# Shaping a minibinder against CoaBC

How can a small protein cover exposed hydrophobic side chains while also satisfying the backbone groups and charges beside them? That is the problem at this site on the coenzyme A biosynthesis bifunctional protein CoaBC from Pseudomonadota, where nonpolar helix surfaces lie among polar loops and lysines. Every structure and every effect on binding described here is computed, not measured.

Target sequence: MQRRILLGTTGNIGAKDTIQLVELLALTYDVQVVASTPSLAFFDLATARRMTDVHTDDDDWYTWRQRGDQILHITLRNWADLFVIAPLTANTLGKLVSGICDNLLTTTYRAWQVKSKPLLVAPSMNKYMWEHPLTEKQLELLKSWDVGVIPPREKWLAGGDFGPAAMATPEQIVESVESTLSIHKAP

Starting binder, 63 residues: SDEEEDKALVENILRFAAEYGHSELLEPPLTEEKIKESVKVLYEIGMEVDDELVALFEKVAAQ

Co-folded model of the target and the binder:
């Protein structure tokens, strides 16, 4: 029985890796994507939709048409065995910890049963946001709810600046998914 | 190549920004002014602009 991965992507340059993540995950798992509107700047939506289902906020508003239609965030919550959010922006981190659910991705998160199904996040943000005291506190709060945090990587940028919180590589994210699912085996 | 991948990524970013701004952002050549306007548009719709994005734009603009 093939396990089901919901990949959430938010509005940071790490979203450029979305298609590669789908490619790597789909070698082993059934994959669907939930993409925030700003994340769509970083990958070709049509290309991604040839590979798998990619749900956007426009889809959420247009899919409910009459009484009895499935609510998309509930459908995705029930379908997935693991939810991984990569990248997780500083803005979305703030929404997750405060309970703001103002788009499909954050609404799906808000309905997610964290004690029953694993949730992983791969933070990605600039140096100053990473070093801000809120970041540590907010990530610790997520961890206290059994949300797994995939550590960001350090990266030297063009121009010589240091980026201590670039999104983990696609390979590292896939390894974290595999490791997490090995612990949460189905009976 | 890495240069071709970077240019394709910038083109996708510009195409997306043009949907929220002005279609002239898509017209060649890629200029520093078009990049700045695109980033402004994406920021206004909730994108987080970070050092890696700025570095990408600077790299492509230098080519």
């Amino acid at each position: 029985m093939q396990r089901r991965i919901l990949l959430g992507t938010t509005g940071n340059i790490g979203a450029k890796d979305t298609i590669q993540l789908v490619e790597l995950l789909a070698l082993t798992y059934d994959v669907q994507v939930v993409a925030s509107t700003p994340s769509l700047a970083f990958f070709d939506l049509a290309t991604a939709r040839r590979m798998t289902d990619v749900h956007t906020d426009d889809d959420d508003w247009y899919t409910w048409r009459q009484r009895g239609d499935q609510i998309l965030h509930i459908t995705l919550r029930n379908w997935a065995d693991l939810f991984v959010i990569a990248p997780l922006t500083a803005n979305t981190l703030g929404k997750l910890v405060s309970g703001i659910c103002d788009n499909l991705l954050t609404t799906t998160y808000r309905a997610w049963q964290v004690k029953s199904k694993p949730l992983l996040v791969a933070p990605s943000m600039n140096k100053y946001m990473w070093e801000h005291p809120l970041t540590e506190k907010q990530l610790e709060l997520l961890k206290s709810w059994d949300v797994g945090v995939i550590p960001p990587r350090e990266k030297w940028l063009a121009g010589g600046d240091f980026g201590p919180a670039a999104m983990a590589t696609p390979e590292q994210i896939v390894e974290s998914v595999e490791s997490t699912l090995s612990i949460h085996k189905a009976p | 190549s890495d240069e071709e991948e970077d240019k394709a990524l910038v083109e996708n970013i510009l195409r997306f920004a043009a949907e929220y701004g002005h279609s002239e952002l898509l017209e060649p050549p890629l200029t520093e002014e078009k990049i700045k306007e695109s980033v402004k548009v994406l920021y206004e719709i909730g994108m987080e602009v970070d050092d890696e994005l700025v570095a990408l734009f600077e790299k492509v603009a230098a080519q």

The binder meets the target with helix 1, helix 3 and the loop before helix 3. Each variant is made from the incumbent, the best design so far, and compared with it. Residues belong to the binder unless marked as the target's.

## I13A, D51K and A55L

Q: I13 in helix 1 rests on target F42. In helix 3, D51 grazes target N126, K127 and L157, and A55 grazes target L157 and A158. What happens when all three change?

A: Predicted affinity is lower, and the incumbent stays. No reliable bound structure emerges. Alanine may leave target F42 less covered, but the substitutions cannot be judged separately.

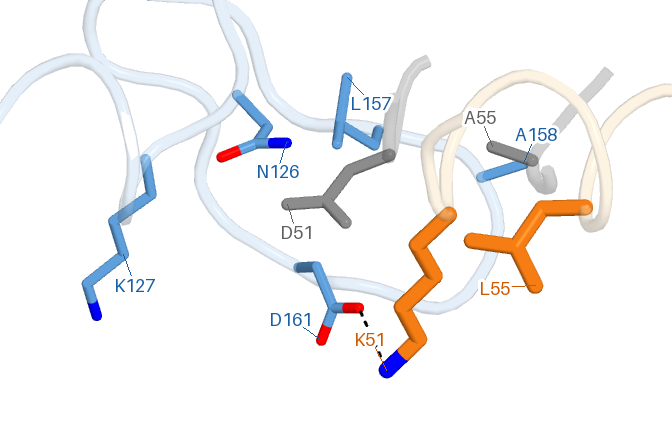
D51K and A55L, with old side chains gray, new ones orange, and target residues including N126, K127, L157 and A158 blue. Dashes in these pictures mark polar contacts in a single prediction; a bond that most other predictions lack is treated as absent in the text.

## V39I

Q: V39 in helix 2 has no lasting contact with the target. Does isoleucine make a difference?

A: Predicted affinity is essentially unchanged, so valine remains. Isoleucine also fails to engage the target, which probably explains the tie.

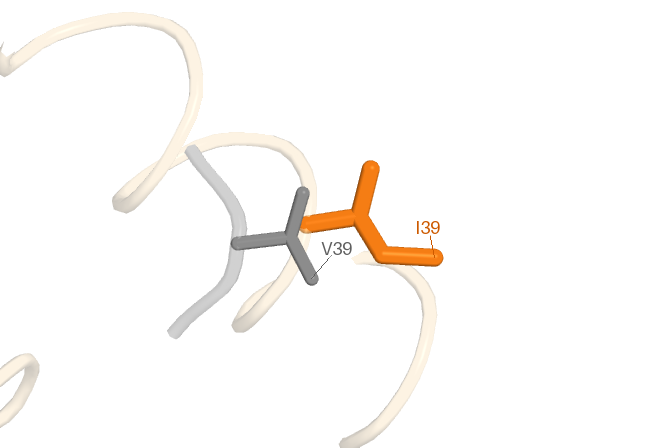
V39I, with no target residue near enough to draw.

## M47V

Q: Loop residue M47 lies against target P38 and F42. How does the shorter, branched valine compare?

A: Predicted affinity is much higher, and this variant becomes the incumbent. Valine keeps the same partners and may cover them with less flexibility to lose. Elsewhere, E48 trades packing against target N91 for target M129, and L56 eases away from target I13.

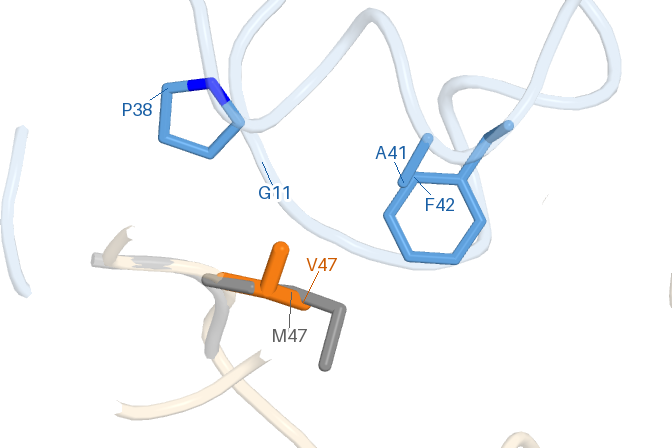
M47V beside target G11, P38, A41 and F42.

## L56R

Q: L56 in helix 3 now only brushes target I13. What does arginine do here?

A: It lowers predicted affinity and is dropped. Arginine leans on target I13 but brings positive charge near target K16 and K155, so repulsion is a likely cause. D50 also loses its hydrogen bond to target N12, and L53 its contact with target I13.

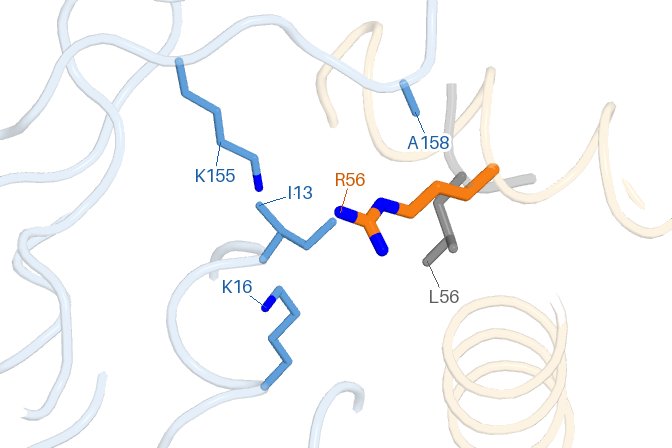
L56R near target I13, K16 and K155.

## I13Q, F16Q and L53Y

Q: I13 touches target F42, its helix 1 neighbour F16 covers target T37, L40 and A41, and L53 in helix 3 meets target I13 and F42. What follows from more polar side chains?

A: Predicted affinity is far lower, and the binder cannot be placed with confidence. Polar groups probably suit this largely nonpolar surface poorly, though no single substitution can be blamed. None is kept.

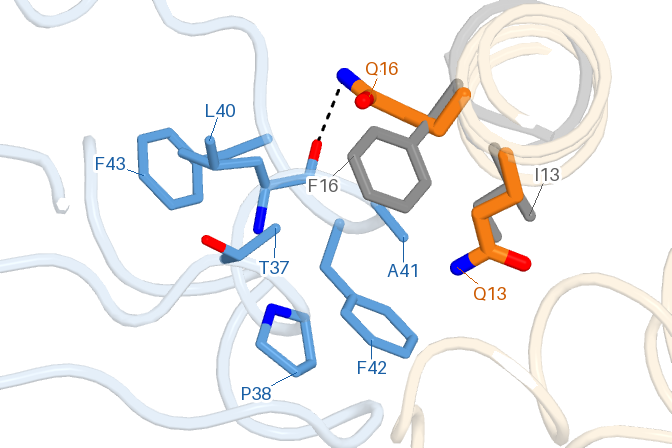
F16Q and I13Q by target T37, L40, A41 and F42.

## L9M, V47E and E48K

Q: L9 in helix 1 contacts target K16 and F42, and V47 contacts target P38 and F42. Loop residue E48 hydrogen-bonds to the backbone of target G11, A90 and N91 and nestles against target T89, A90 and M129. How do their replacements fare?

A: The incumbent stands, as predicted affinity falls steeply. With no dependable model of the complex, the cause is uncertain. Charge on the nonpolar patch at 47 and charge reversal at 48 are both plausible.

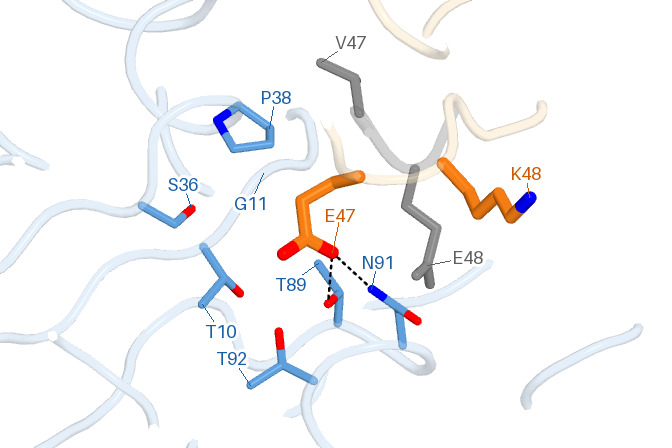
E48K and V47E among target G11, P38, T89 and N91.

## Y20R and E52N

Q: Y20 in helix 1 skims target T37, while E52 in helix 3 sits against target I13. What comes of adding a positive charge and removing a negative one?

A: Predicted affinity hardly moves, and the pair is not adopted. Both new residues keep those contacts, which may be why, although F16 slips off target T37.

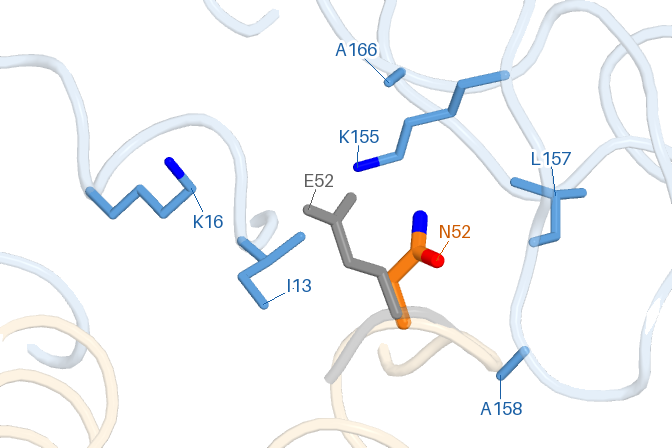
E52N near target I13, K16, K155 and L157.

## L9E, F16H and Y20R

Q: Along helix 1, L9 meets target K16 and F42, F16 meets target T37, L40 and A41, and Y20 just reaches target T37. How does a more polar face perform?

A: Its predicted affinity is much lower, so it is set aside. E9 forms a salt bridge with target K16 but leaves target F42. H16 touches target L40 and A41 and hydrogen-bonds to the former's backbone, while R20 stays peripheral. The new polar bonds apparently do not repay the lost hydrophobic contact.

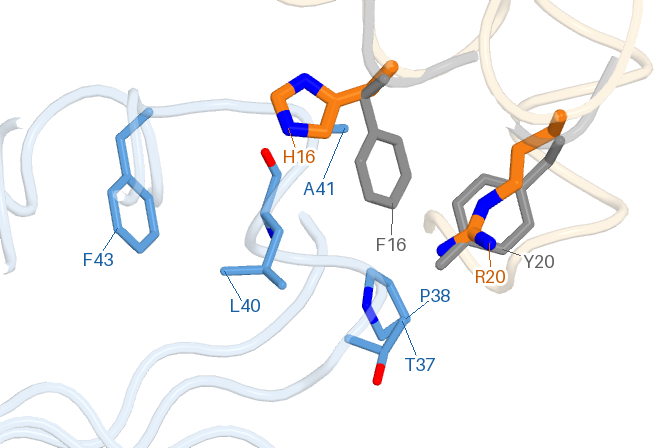
F16H and Y20R beside target T37, L40 and A41.

## F16V, L42F and L53V

Q: F16 covers target T37, L40 and A41, L42 in helix 2 grazes target A41, and L53 bridges target I13 and F42. What if they change size but stay hydrophobic?

A: Predicted affinity drops sharply, and nothing carries forward. V16 loses target T37, V53 keeps its partners, and the binder's F42 makes no stable contact. N12, Y20 and V47 gain contacts, but E48 lets go of target T89 and A90. The altered sizes may shift how the binder sits.

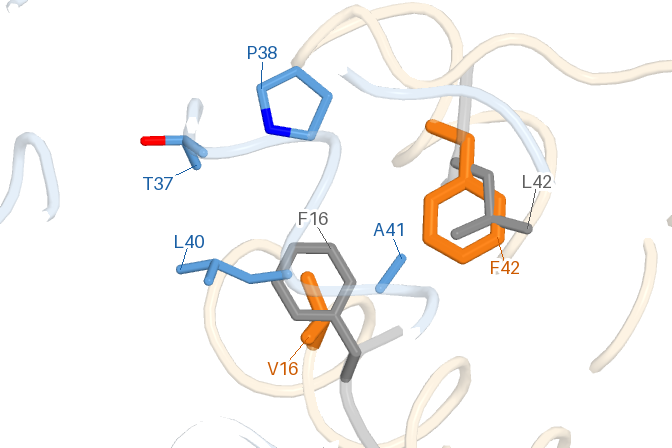
F16V and L42F with target T37, P38, L40 and A41.

## D2E, Y20R and Y43E

Q: Neither D2 in helix 1 nor Y43 in helix 2 holds on to the target, and Y20 only skims target T37. Does replacing them matter?

A: Yes, predicted affinity is higher, and all three enter the incumbent. The new residues engage the target no more than the old, though L56 settles back onto target I13. The contacts do not clearly explain the gain or assign it to one substitution.

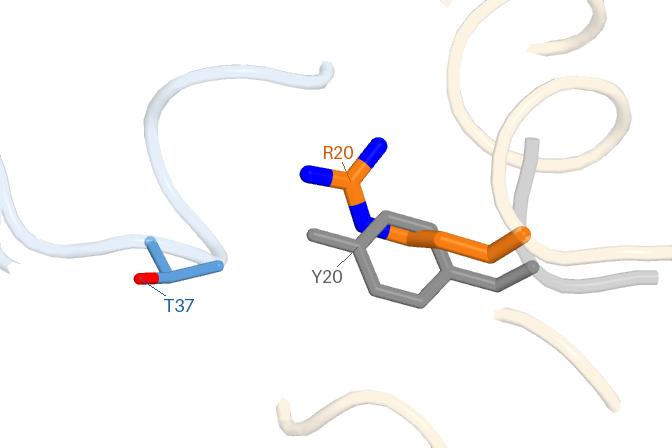
Y20R next to target T37.

## E52D and A55S

Q: In this incumbent, E52 lies along target I13, K155 and L157 and forms a salt bridge with that lysine. A55 lightly touches target L157 and A158. What do aspartate and serine bring?

A: Predicted affinity stays about level, and the incumbent is retained. S55 has no steady partner, while D52 keeps target I13 and the salt bridge, which may be enough.

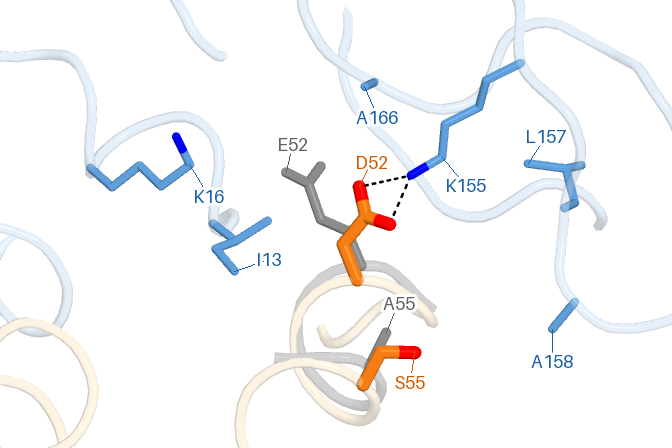
E52D and A55S near target I13, K155, L157 and A158.

## E48H and E52F

Q: E48 bonds to the backbone of target G11, A90 and N91, and E52 pairs with target K155. What is the effect of exchanging both acids for rings?

A: The result is far lower predicted affinity, so both are discarded. H48 keeps the backbone bond to target G11 but loses those to target A90 and N91. F52 reaches target G163 but cannot form the salt bridge, and D50 parts from target N12 and N126. Losing this polar network is the likely cost.

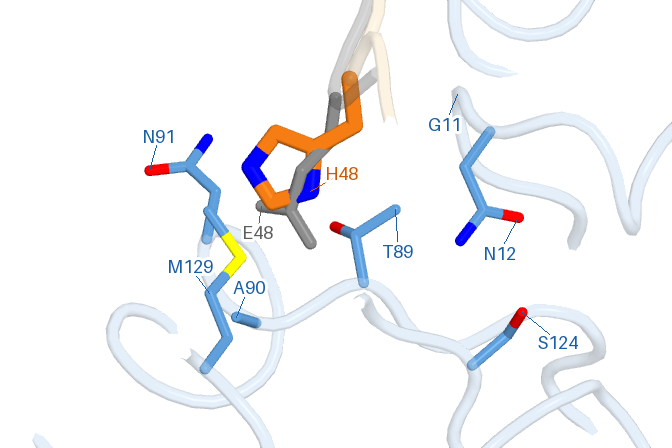
E48H among target G11, T89, A90, N91 and M129.

## G46V and E48L

Q: In the loop, G46 just brushes target P38, while E48 fits against target T89, A90 and M129 alongside its hydrogen bonds. How does a more hydrophobic loop compare?

A: Predicted affinity is much lower, and the loop stays as it was. V46 only grazes target P38 and N91. L48 contacts target T89, M125 and M129 and keeps the bond to target G11, but not those to target A90 and N91. This suggests the carboxylate matters, although replacing glycine could also strain the loop.

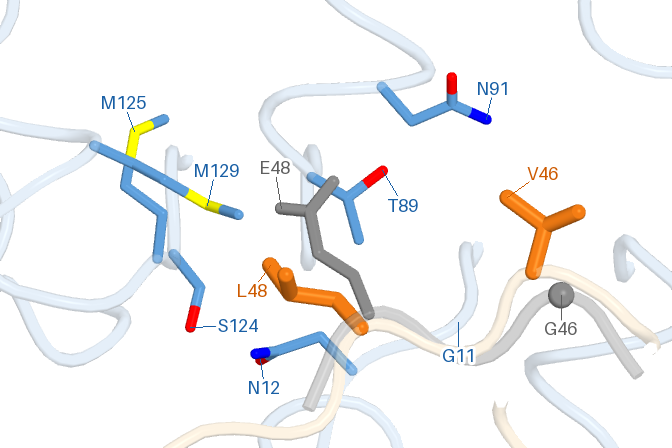
E48L and G46V by target G11, T89, N91, M125 and M129.

## E52D

Q: E52 touches target I13 and L157 and pairs with target K155. What does shortening it do on its own?

A: There is no appreciable change in predicted affinity, and the incumbent remains. Here D52 retains only target I13, suggesting that the salt bridge contributes little.

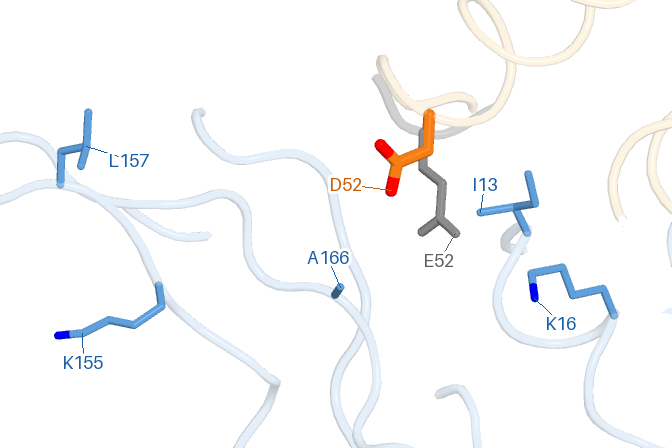
E52D beside target I13, K155 and L157.

## I45L and E52D

Q: I45 in helix 2 makes glancing contact with target P38, and E52 still meets target I13, K155 and L157. What happens when they change together?

A: Predicted affinity is higher, making this the incumbent. L45 remains marginal, and D52 holds target I13 and the salt bridge to target K155. In helix 1, N12 gains a hydrogen bond to the backbone of target L40, binder I13 gains a backbone bond to target A41, and F16 reaches target P38. Since E52D alone is neutral, I45L or the combination may seat this helix better.

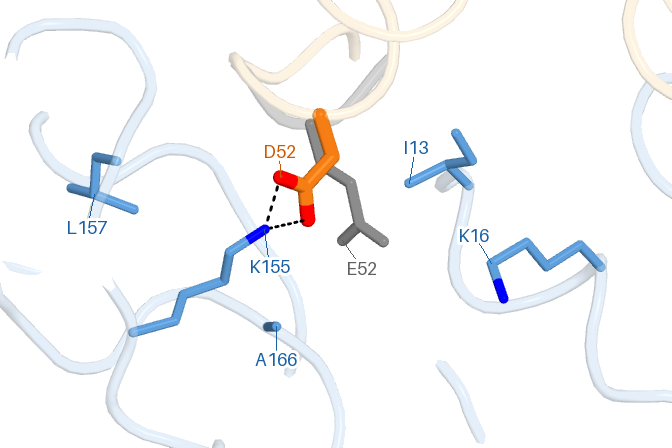
E52D with target I13, K16, K155 and L157.

## N12V, F16H and L56F

Q: Binder N12 hydrogen-bonds to the backbone of target L40, A41 and F43, F16 spans target T37, P38, L40 and A41, and L56 touches target I13. How does replacing them turn out?

A: Predicted affinity is far lower, and the incumbent holds. V12 touches target F43 without the hydrogen bonds, H16 keeps only target L40 and A41, and F56 stays on target I13. Binder L9, I13 and D52 also lose contacts. A loosened helix 1 is a plausible cause.

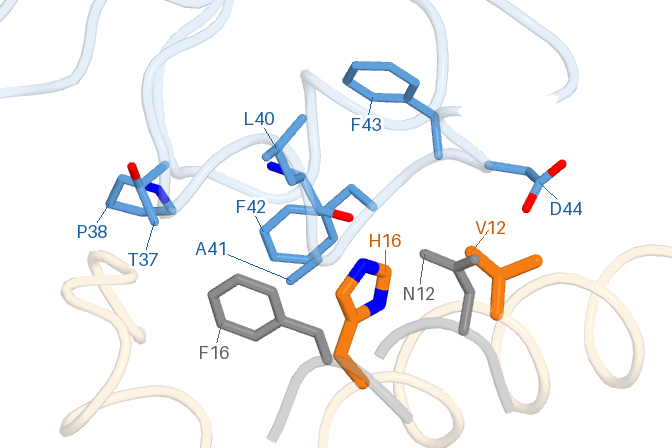
N12V and F16H near target T37, L40, A41 and F43.

## The resulting design

The best design carries D2E, Y20R, Y43E, I45L, M47V and E52D. Its predicted affinity is much higher than the starting binder's, and its interface is modelled with confidence.

Final sequence: SEEEEDKALVENILRFAAERGHSELLEPPLTEEKIKESVKVLEELGVEVDDDLVALFEKVAAQ

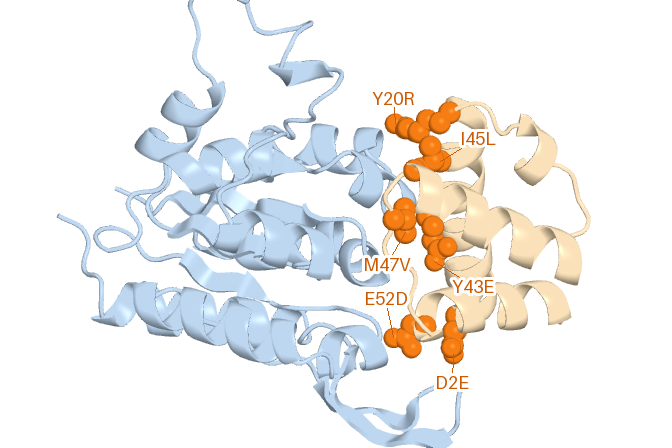
The final complex, with the target pale blue, the binder pale orange and side chains that differ from the start as orange spheres.

## What this target wants from a binder

The predictions favor hydrophobic cover around target F42 and the nearby helix surfaces, supplied by L9, I13, F16, L53 and a compact valine at 47, the clearest single gain. They also favor side chains that bond to the target's backbone, namely asparagine at 12 and glutamate at 48, with D50 bonding to target N12 nearby. Position 52 appears tolerant of glutamate, aspartate or asparagine.

The predictions disfavor positive charge at 56, near the target's lysines. They also disfavor making the hydrophobic face polar, shrinking F16 and L53, or giving up the hydrogen bonds at 12 and 48, although these lessons come from combined substitutions and are less certain for any one position.